Side chains at the interface of a nucleoredoxin minibinder

Our target was nucleoredoxin, a thioredoxin-family protein, here from a gastropod and possibly just one domain of the full chain. The binding site combined a hydrophobic patch of tryptophan, cysteine and prolines with an accessible stretch of loop backbone and several charged side chains, mostly arginines.

The target sequence was: MAHLEEILGSELIGQDGSVVPVSSLTDVDLIGIYFSAHWCPPCRGFTPVLGDFYKKLRAAGKKFEVVFVSSDRDQASCKEYYDSMPWLLLPYAERGLKESLAEKYSIRGIPTLVLVDPKDGSTISSEGRNIVTADSDGEEFPWKK

We began with this 63-residue minibinder: ELVYYFETDDPDEVEREYKRILKRYFPGRKFDDYIAEDEDYVLQLWWDDKENRFKIRLRRKEQ

The two are predicted to dock like this:
Amino acid sequence: MAHLEEILGSELIGQDGSVVPVSSLTDVDLIGIYFSAHWCPPCRGFTPVLGDFYKKLRAAGKKFEVVFVSSDRDQASCKEYYDSMPWLLLPYAERGLKESLAEKYSIRGIPTLVLVDPKDGSTISSEGRNIVTADSDGEEFPWKK
Amino acid sequence: ELVYYFETDDPDEVEREYKRILKRYFPGRKFDDYIAEDEDYVLQLWWDDKENRFKIRLRRKEQ
Repeated sequence: MAHLEEILGSELIGQDGSVVPVSSLTDVDLIGIYFSAHWCPPCRGFTPVLGDFYKKLRAAGKKFEVVFVSSDRDQASCKEYYDSMPWLLLPYAERGLKESLAEKYSIRGIPTLVLVDPKDGSTISSEGRNIVTADSDGEEFPWKK
Repeated sequence: ELVYYFETDDPDEVEREYKRILKRYFPGRKFDDYIAEDEDYVLQLWWDDKENRFKIRLRRKEQ
């Protein structure tokens, strides 16, 4: 079943520049799709908060993954910003996929974190920023219902 | 209804302009993302990949 591949394509980029198959994400319990940009001061304020949250959950054995979807002006700006993130990146060239994701999840501003079910890409929560700040220890992970 | 529109390729200019409009139409609103909405208005700032421009749009909602 290729629901994730329809919305994220076939390959993502890891922090070390490695290619990460989207098919490997079916093994996680929850995916956060993170719409953000370096030119955005509120995004720069939230990214380290999400970073701490991400590392904390993974250290506790929770299978949580985040995919950064960049609204930066160009590839270089995207890469500069992504260097500060511990998760995965939607390749910048995938501007069409970015547009489709924003439409599917009704993204109207940044920063936005959408929590989705890795099985089918369905929305668990469109309020991921609020969840990160309200349940900073991830006690109710994966926030289904 | 479109109430205000602005576009530029300068990120510093667009941030200043967004803050100006935010303060005028949403006084007291905390700046924590690039969307502001109440029962009367929607204010958005985004980067348009097709036109390579930052864009600000303020719309009045239908009654």

All the structures and outcomes here were predicted by computer, and none was checked in the laboratory.

In the starting model, binder Y34 lay against target W39, C40 and P41, while binder L45, W47 and F54 gathered around that same tryptophan. Acidic binder residues paired with target R95, K98, R108 and R129. Each variant was made from the best design so far, which I'll call the current lead, and compared with it. Every edit was to the binder.

1. Y34R replaced a loop tyrosine that rested on target W39, C40 and P41 and formed a backbone-to-backbone hydrogen bond with target I110. The variant, modelled in complex with the target, was seemingly a weaker binder. It could not be placed reliably. Arginine presumably made a poor substitute for an aromatic ring on so nonpolar a surface.

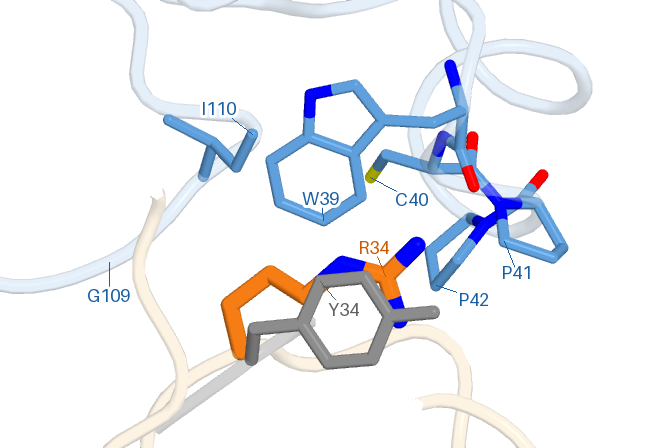
Y34R laid onto the earlier pose, with the old side chain gray, the new one orange, and target residues including W39, P41 and I110 blue. Throughout, dashed lines are the polar contacts of just the one model drawn; the discussion ignores those that don't recur across predictions.

2. W47D put aspartate in place of a third-strand tryptophan that lay against target W39 and R73. There was reason to expect that this made binding weaker. No dependable arrangement emerged. Although aspartate can pair with arginine, it probably could not replace the broad face of the indole ring.

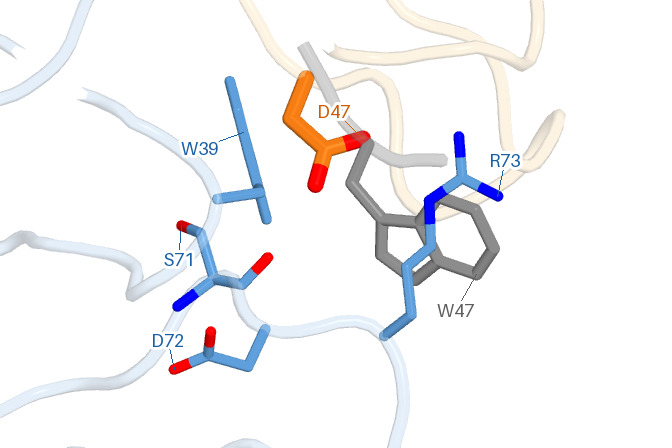
W47D beside target W39, S71, D72 and R73.

3. Q44R changed a glutamine on the same strand that hydrogen-bonded to the backbone of target R108. As for the consequences, predicted binding worsened. The binder's position became uncertain, perhaps because a neutral amide had given way to a longer, positive side chain beside a target arginine.

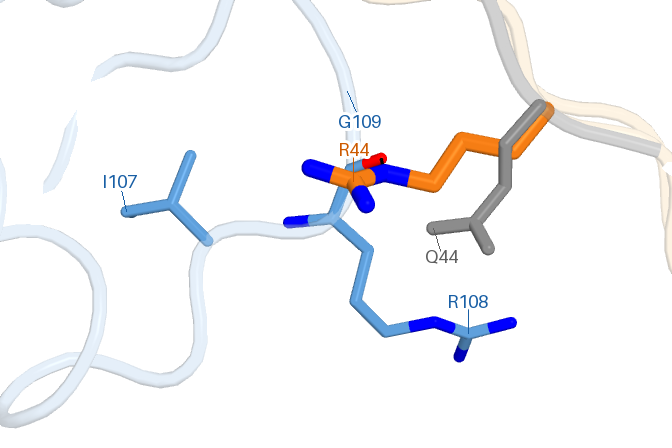
Q44R beside target I107, R108 and G109.

4. D33I and F54K came together. The loop aspartate had formed a salt bridge with target R129, and the fourth-strand phenylalanine had touched target W39 and R73. The modelled variant seemed a weaker binder. It had no trustworthy placement. Lysine near target R73 may have been unfavorable, but the effects of the two edits could not be separated.

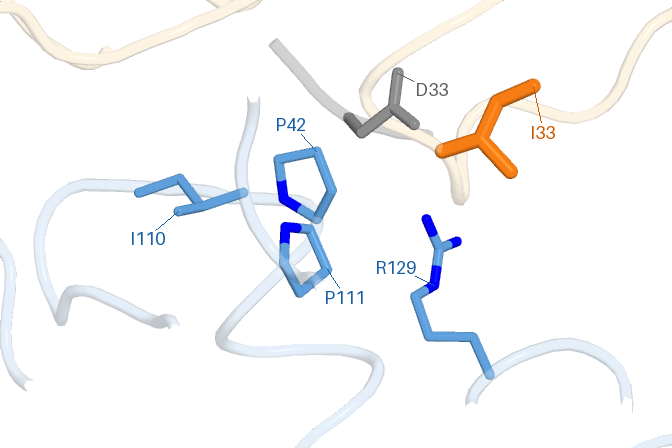
D33I beside target P42, I110, P111 and R129.

5. W47Q and F54I replaced both of the aromatic residues that met target W39 and R73 together. There was reason to expect weaker binding from this pair. The model left the docking unresolved. Flat rings can lie against both tryptophan and arginine's charged group, and these replacements probably offered less to either.

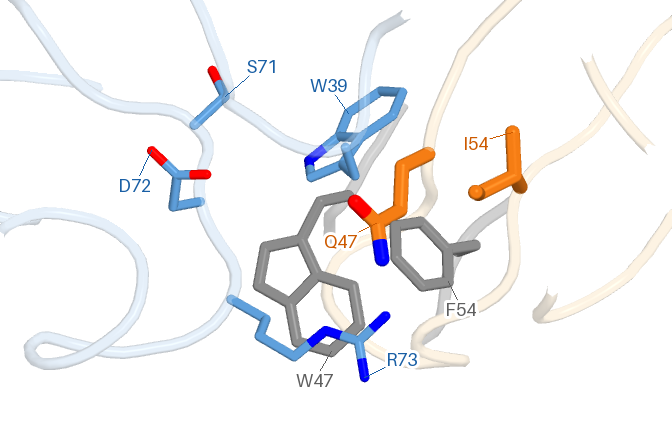
W47Q and F54I beside target W39, S71, D72 and R73.

6. F54I was then made alone, removing the phenylalanine from target W39 and R73 while keeping binder W47. The predicted consequence was that binding worsened. Again the complex was poorly defined. Since isoleucine is also hydrophobic, the result suggested that the ring's shape or reach mattered here.

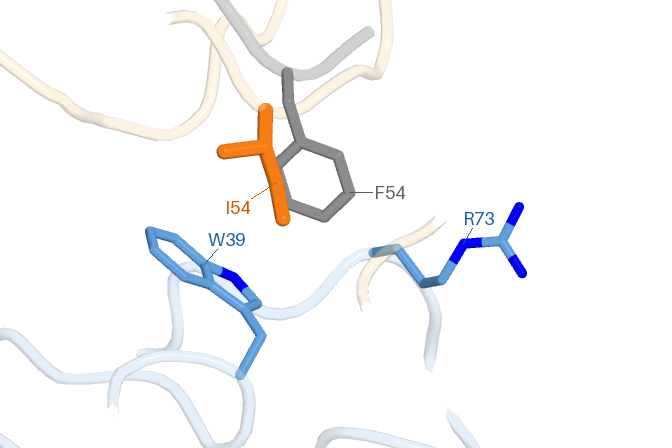
F54I beside target W39 and R73.

7. I35F changed a second-strand isoleucine that sat against target R108 and G109. Modelled with the target, this variant was seemingly a stronger binder, and it became the current lead. The phenylalanine rested on target R108 alone. Its flat face may have suited that arginine better than a branched side chain had, possibly through a cation–π interaction.

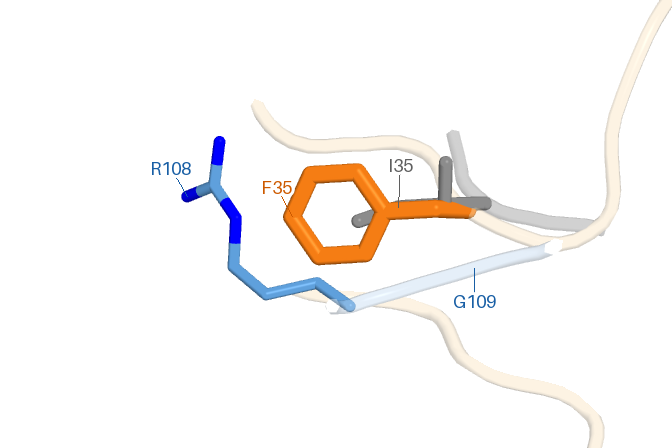
I35F beside target R108 and G109.

8. W47Y, made with I35F now in place, put a smaller aromatic residue where tryptophan had met target W39 and R73. There was reason to expect that it made binding much weaker. No reliable contacts could be read from the model. Being aromatic was apparently not enough, and the position seemed to need tryptophan's larger ring system.

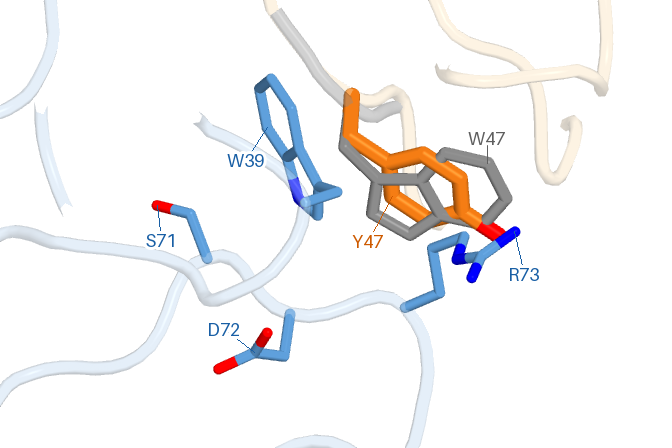
W47Y laid onto the earlier pose, near target W39, S71, D72 and R73.

9. Q44K returned to the glutamine that hydrogen-bonded to the backbone of target R108. With this edit, computed binding worsened. Lysine touched R108 without making that bond, and binder D32 lost a salt bridge it had made with target R129 in the current lead. Together with Q44R, this suggested that a neutral amide suited the spot better than a positive charge.

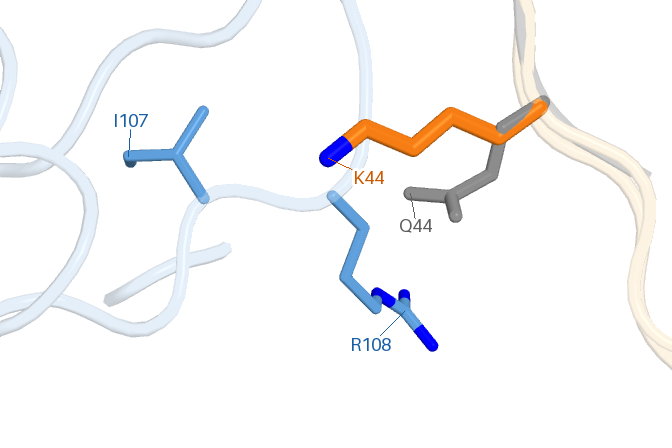
Q44K beside target I107 and R108.

10. F35L removed the ring lying on target R108, while D49A removed a loop aspartate that formed salt bridges with target R95 and K98. In the model, the variant appeared to be a far weaker binder. It found no convincing position. Losing the ring, the charge pairing or both could have been responsible.

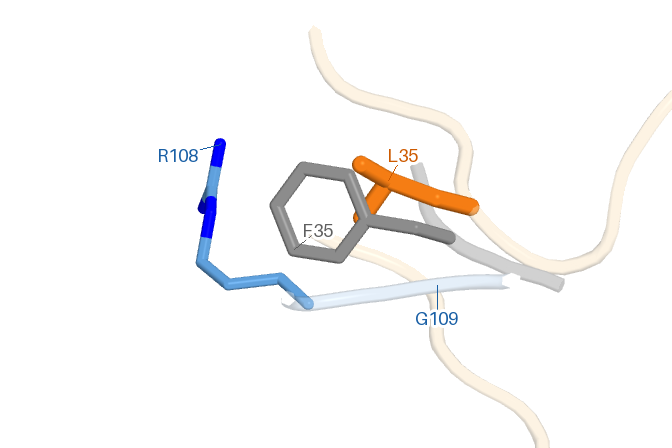
F35L beside target R108 and G109.

11. E15D and R24E both lay in the binder's first helix, where E15 touched target P41 and R24 had no persistent contact. There was reason to expect that the pair made binding stronger, and both edits joined the current lead. Neither new residue consistently reached the target, and binder D32 lost its salt bridge with target R129, so the contacts did not explain the gain. A more negative binder may have suited this arginine-rich site.

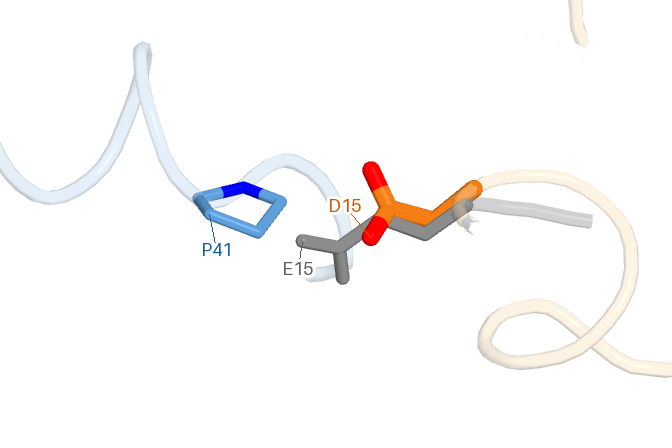
E15D near target P41.

12. E37W replaced a second-strand glutamate that formed a salt bridge with target R108. The consequence was a steep fall in predicted binding. The binder could no longer be positioned with any certainty. Tryptophan removed the complementary charge and added considerable bulk, and either change might have disturbed the fit.

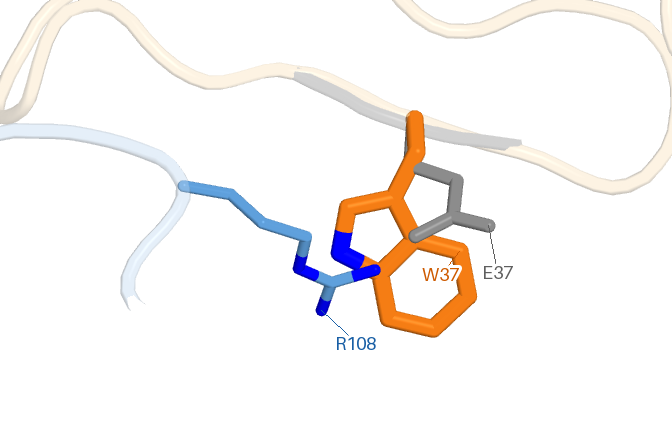
E37W laid onto the earlier pose, near target R108.

13. D49L was paired with F54I. The aspartate had lain against target R95 and paired with its charge and that of target K98, while the phenylalanine had met target W39 and R73. Once modelled, this variant looked a far weaker binder. Its placement was unreliable. F54I had already been unfavorable alone in an earlier background, so the share owed to D49L remained unknown.

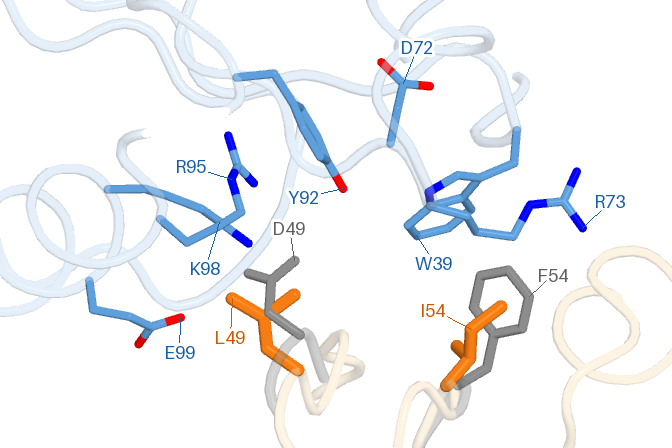
D49L and F54I laid onto the earlier pose, with target residues including W39, R73, R95 and K98.

14. D33P changed the loop aspartate that paired with target R129. There was reason to expect weaker binding. Proline settled against target I110, but binder Y34 lost contact with target P41, and binder D32 traded its backbone hydrogen bond to target R129 for a salt bridge. Proline's rigidity may have distorted the loop that carried these neighbors.

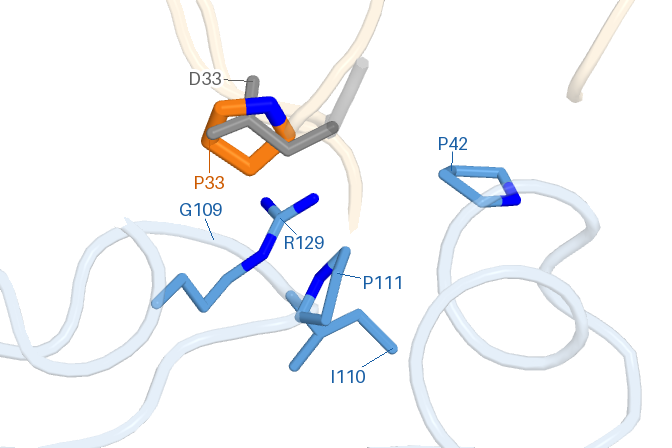
D33P beside target P42, G109, I110, P111 and R129.

15. D33S replaced the same aspartate, again removing a charged partner of target R129. Here predicted binding improved, and the edit was carried into the current lead. Serine only grazed target P42, I110, P111 and R129, and binder Q44 lost some packing against target R108. The contacts gave no clear explanation, though a small polar residue may have let the loop sit more comfortably.

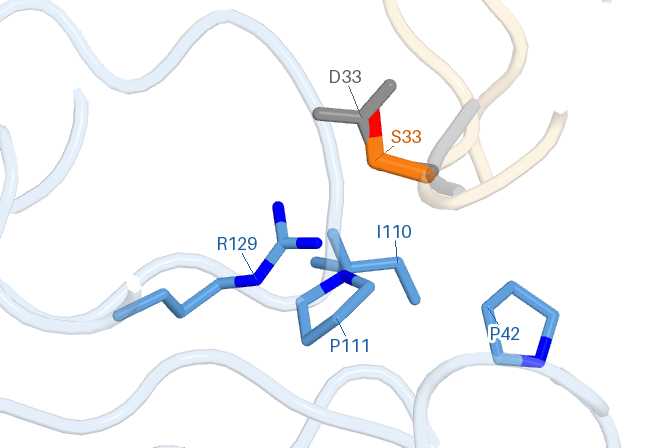
D33S beside target P42, I110, P111 and R129.

16. N52K changed a fourth-strand asparagine that had no lasting contact with the target. The variant, modelled in the complex, was seemingly no different as a binder, and the edit was not kept. Lysine merely brushed target R73, which suggested that it lay too near the edge of the interface to matter much.

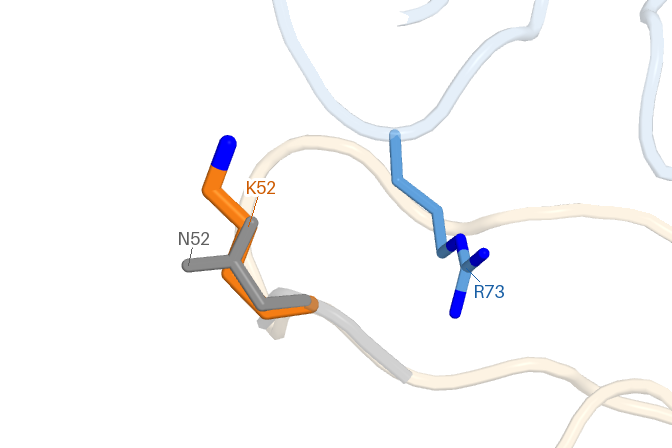
N52K near target R73.

17. K50R altered a loop lysine that formed a salt bridge with target E99 in the current lead, and F54M replaced the ring against target W39 and R73. There was reason to expect that these edits made binding much weaker. The binder docked differently, with R50 just reaching target R108 and M54 lying on target P41. Loss of the ring was a plausible cause, given F54I, but neither edit was tested alone.

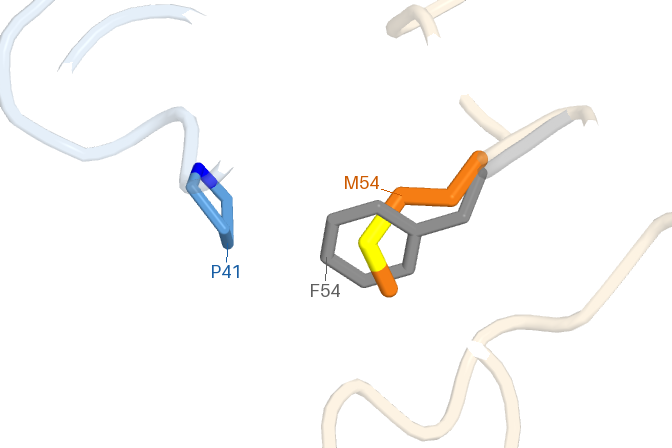
F54M near target P41, with the old binder laid onto the new pose.

18. S33Y enlarged the serine that skimmed target P42, I110, P111 and R129, and W47Y replaced the tryptophan on target W39 and R73. In consequence, predicted binding worsened greatly. Binder Y33 lay against target G109, I110 and R129, and Y47 kept the tryptophan's partners. However, binder D32 lost its backbone hydrogen bond to target R129, and binder D49 its packing against target R95. W47Y had been very costly alone, so S33Y could not be judged separately.

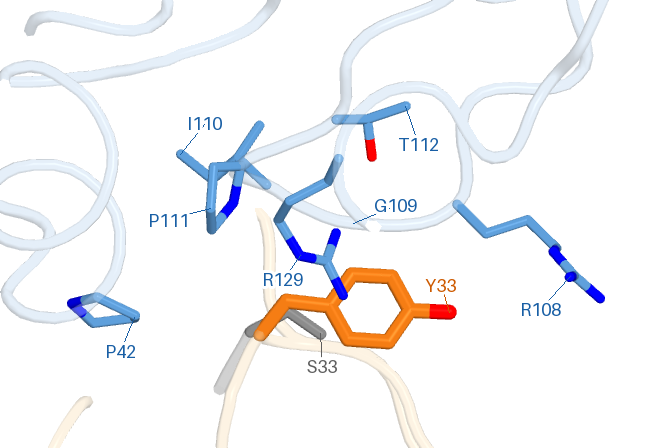
S33Y among target residues including P42, G109, I110 and R129.

The best design overall was variant 15, which carried E15D, R24E, D33S and I35F. It was predicted to bind far better than the starting design, and its interface was modelled with confidence.

Its sequence was: ELVYYFETDDPDEVDREYKRILKEYFPGRKFDSYFAEDEDYVLQLWWDDKENRFKIRLRRKEQ

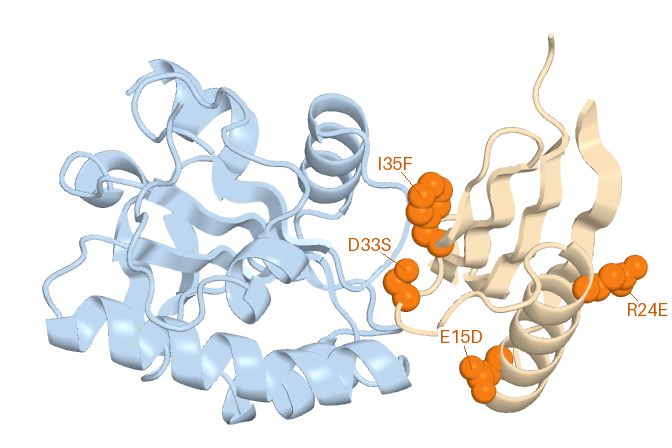
The whole final complex, with the target pale blue, the binder pale orange, and side chains that differ from the start as orange spheres.

So what did this target want from a binder? The predictions favored an aromatic cluster around target W39, made of binder Y34, W47 and F54 and supported by L45. Binder Y34 also bonded through its backbone to target I110 and joined binder F31 against target P42. Around target R108, they favored a phenylalanine ring at binder position 35, a negative charge at 37 and a neutral amide at 44.

The best model also paired binder D32 with target R129, binder D49 with target R95 and K98, and binder K50 with target E99, although no single edit tested those pairings. Small, polar serine was preferred at binder position 33, and the acidic helix residues D15 and E24 were favored as a pair.

The predictions argued against proline at binder position 33, a positive charge at 34 or 44, and tryptophan in place of the glutamate at 37. Most consistently, they argued against shrinking or removing the binder's rings at 47 and 54, even when the replacement was hydrophobic or, at 47, another aromatic residue.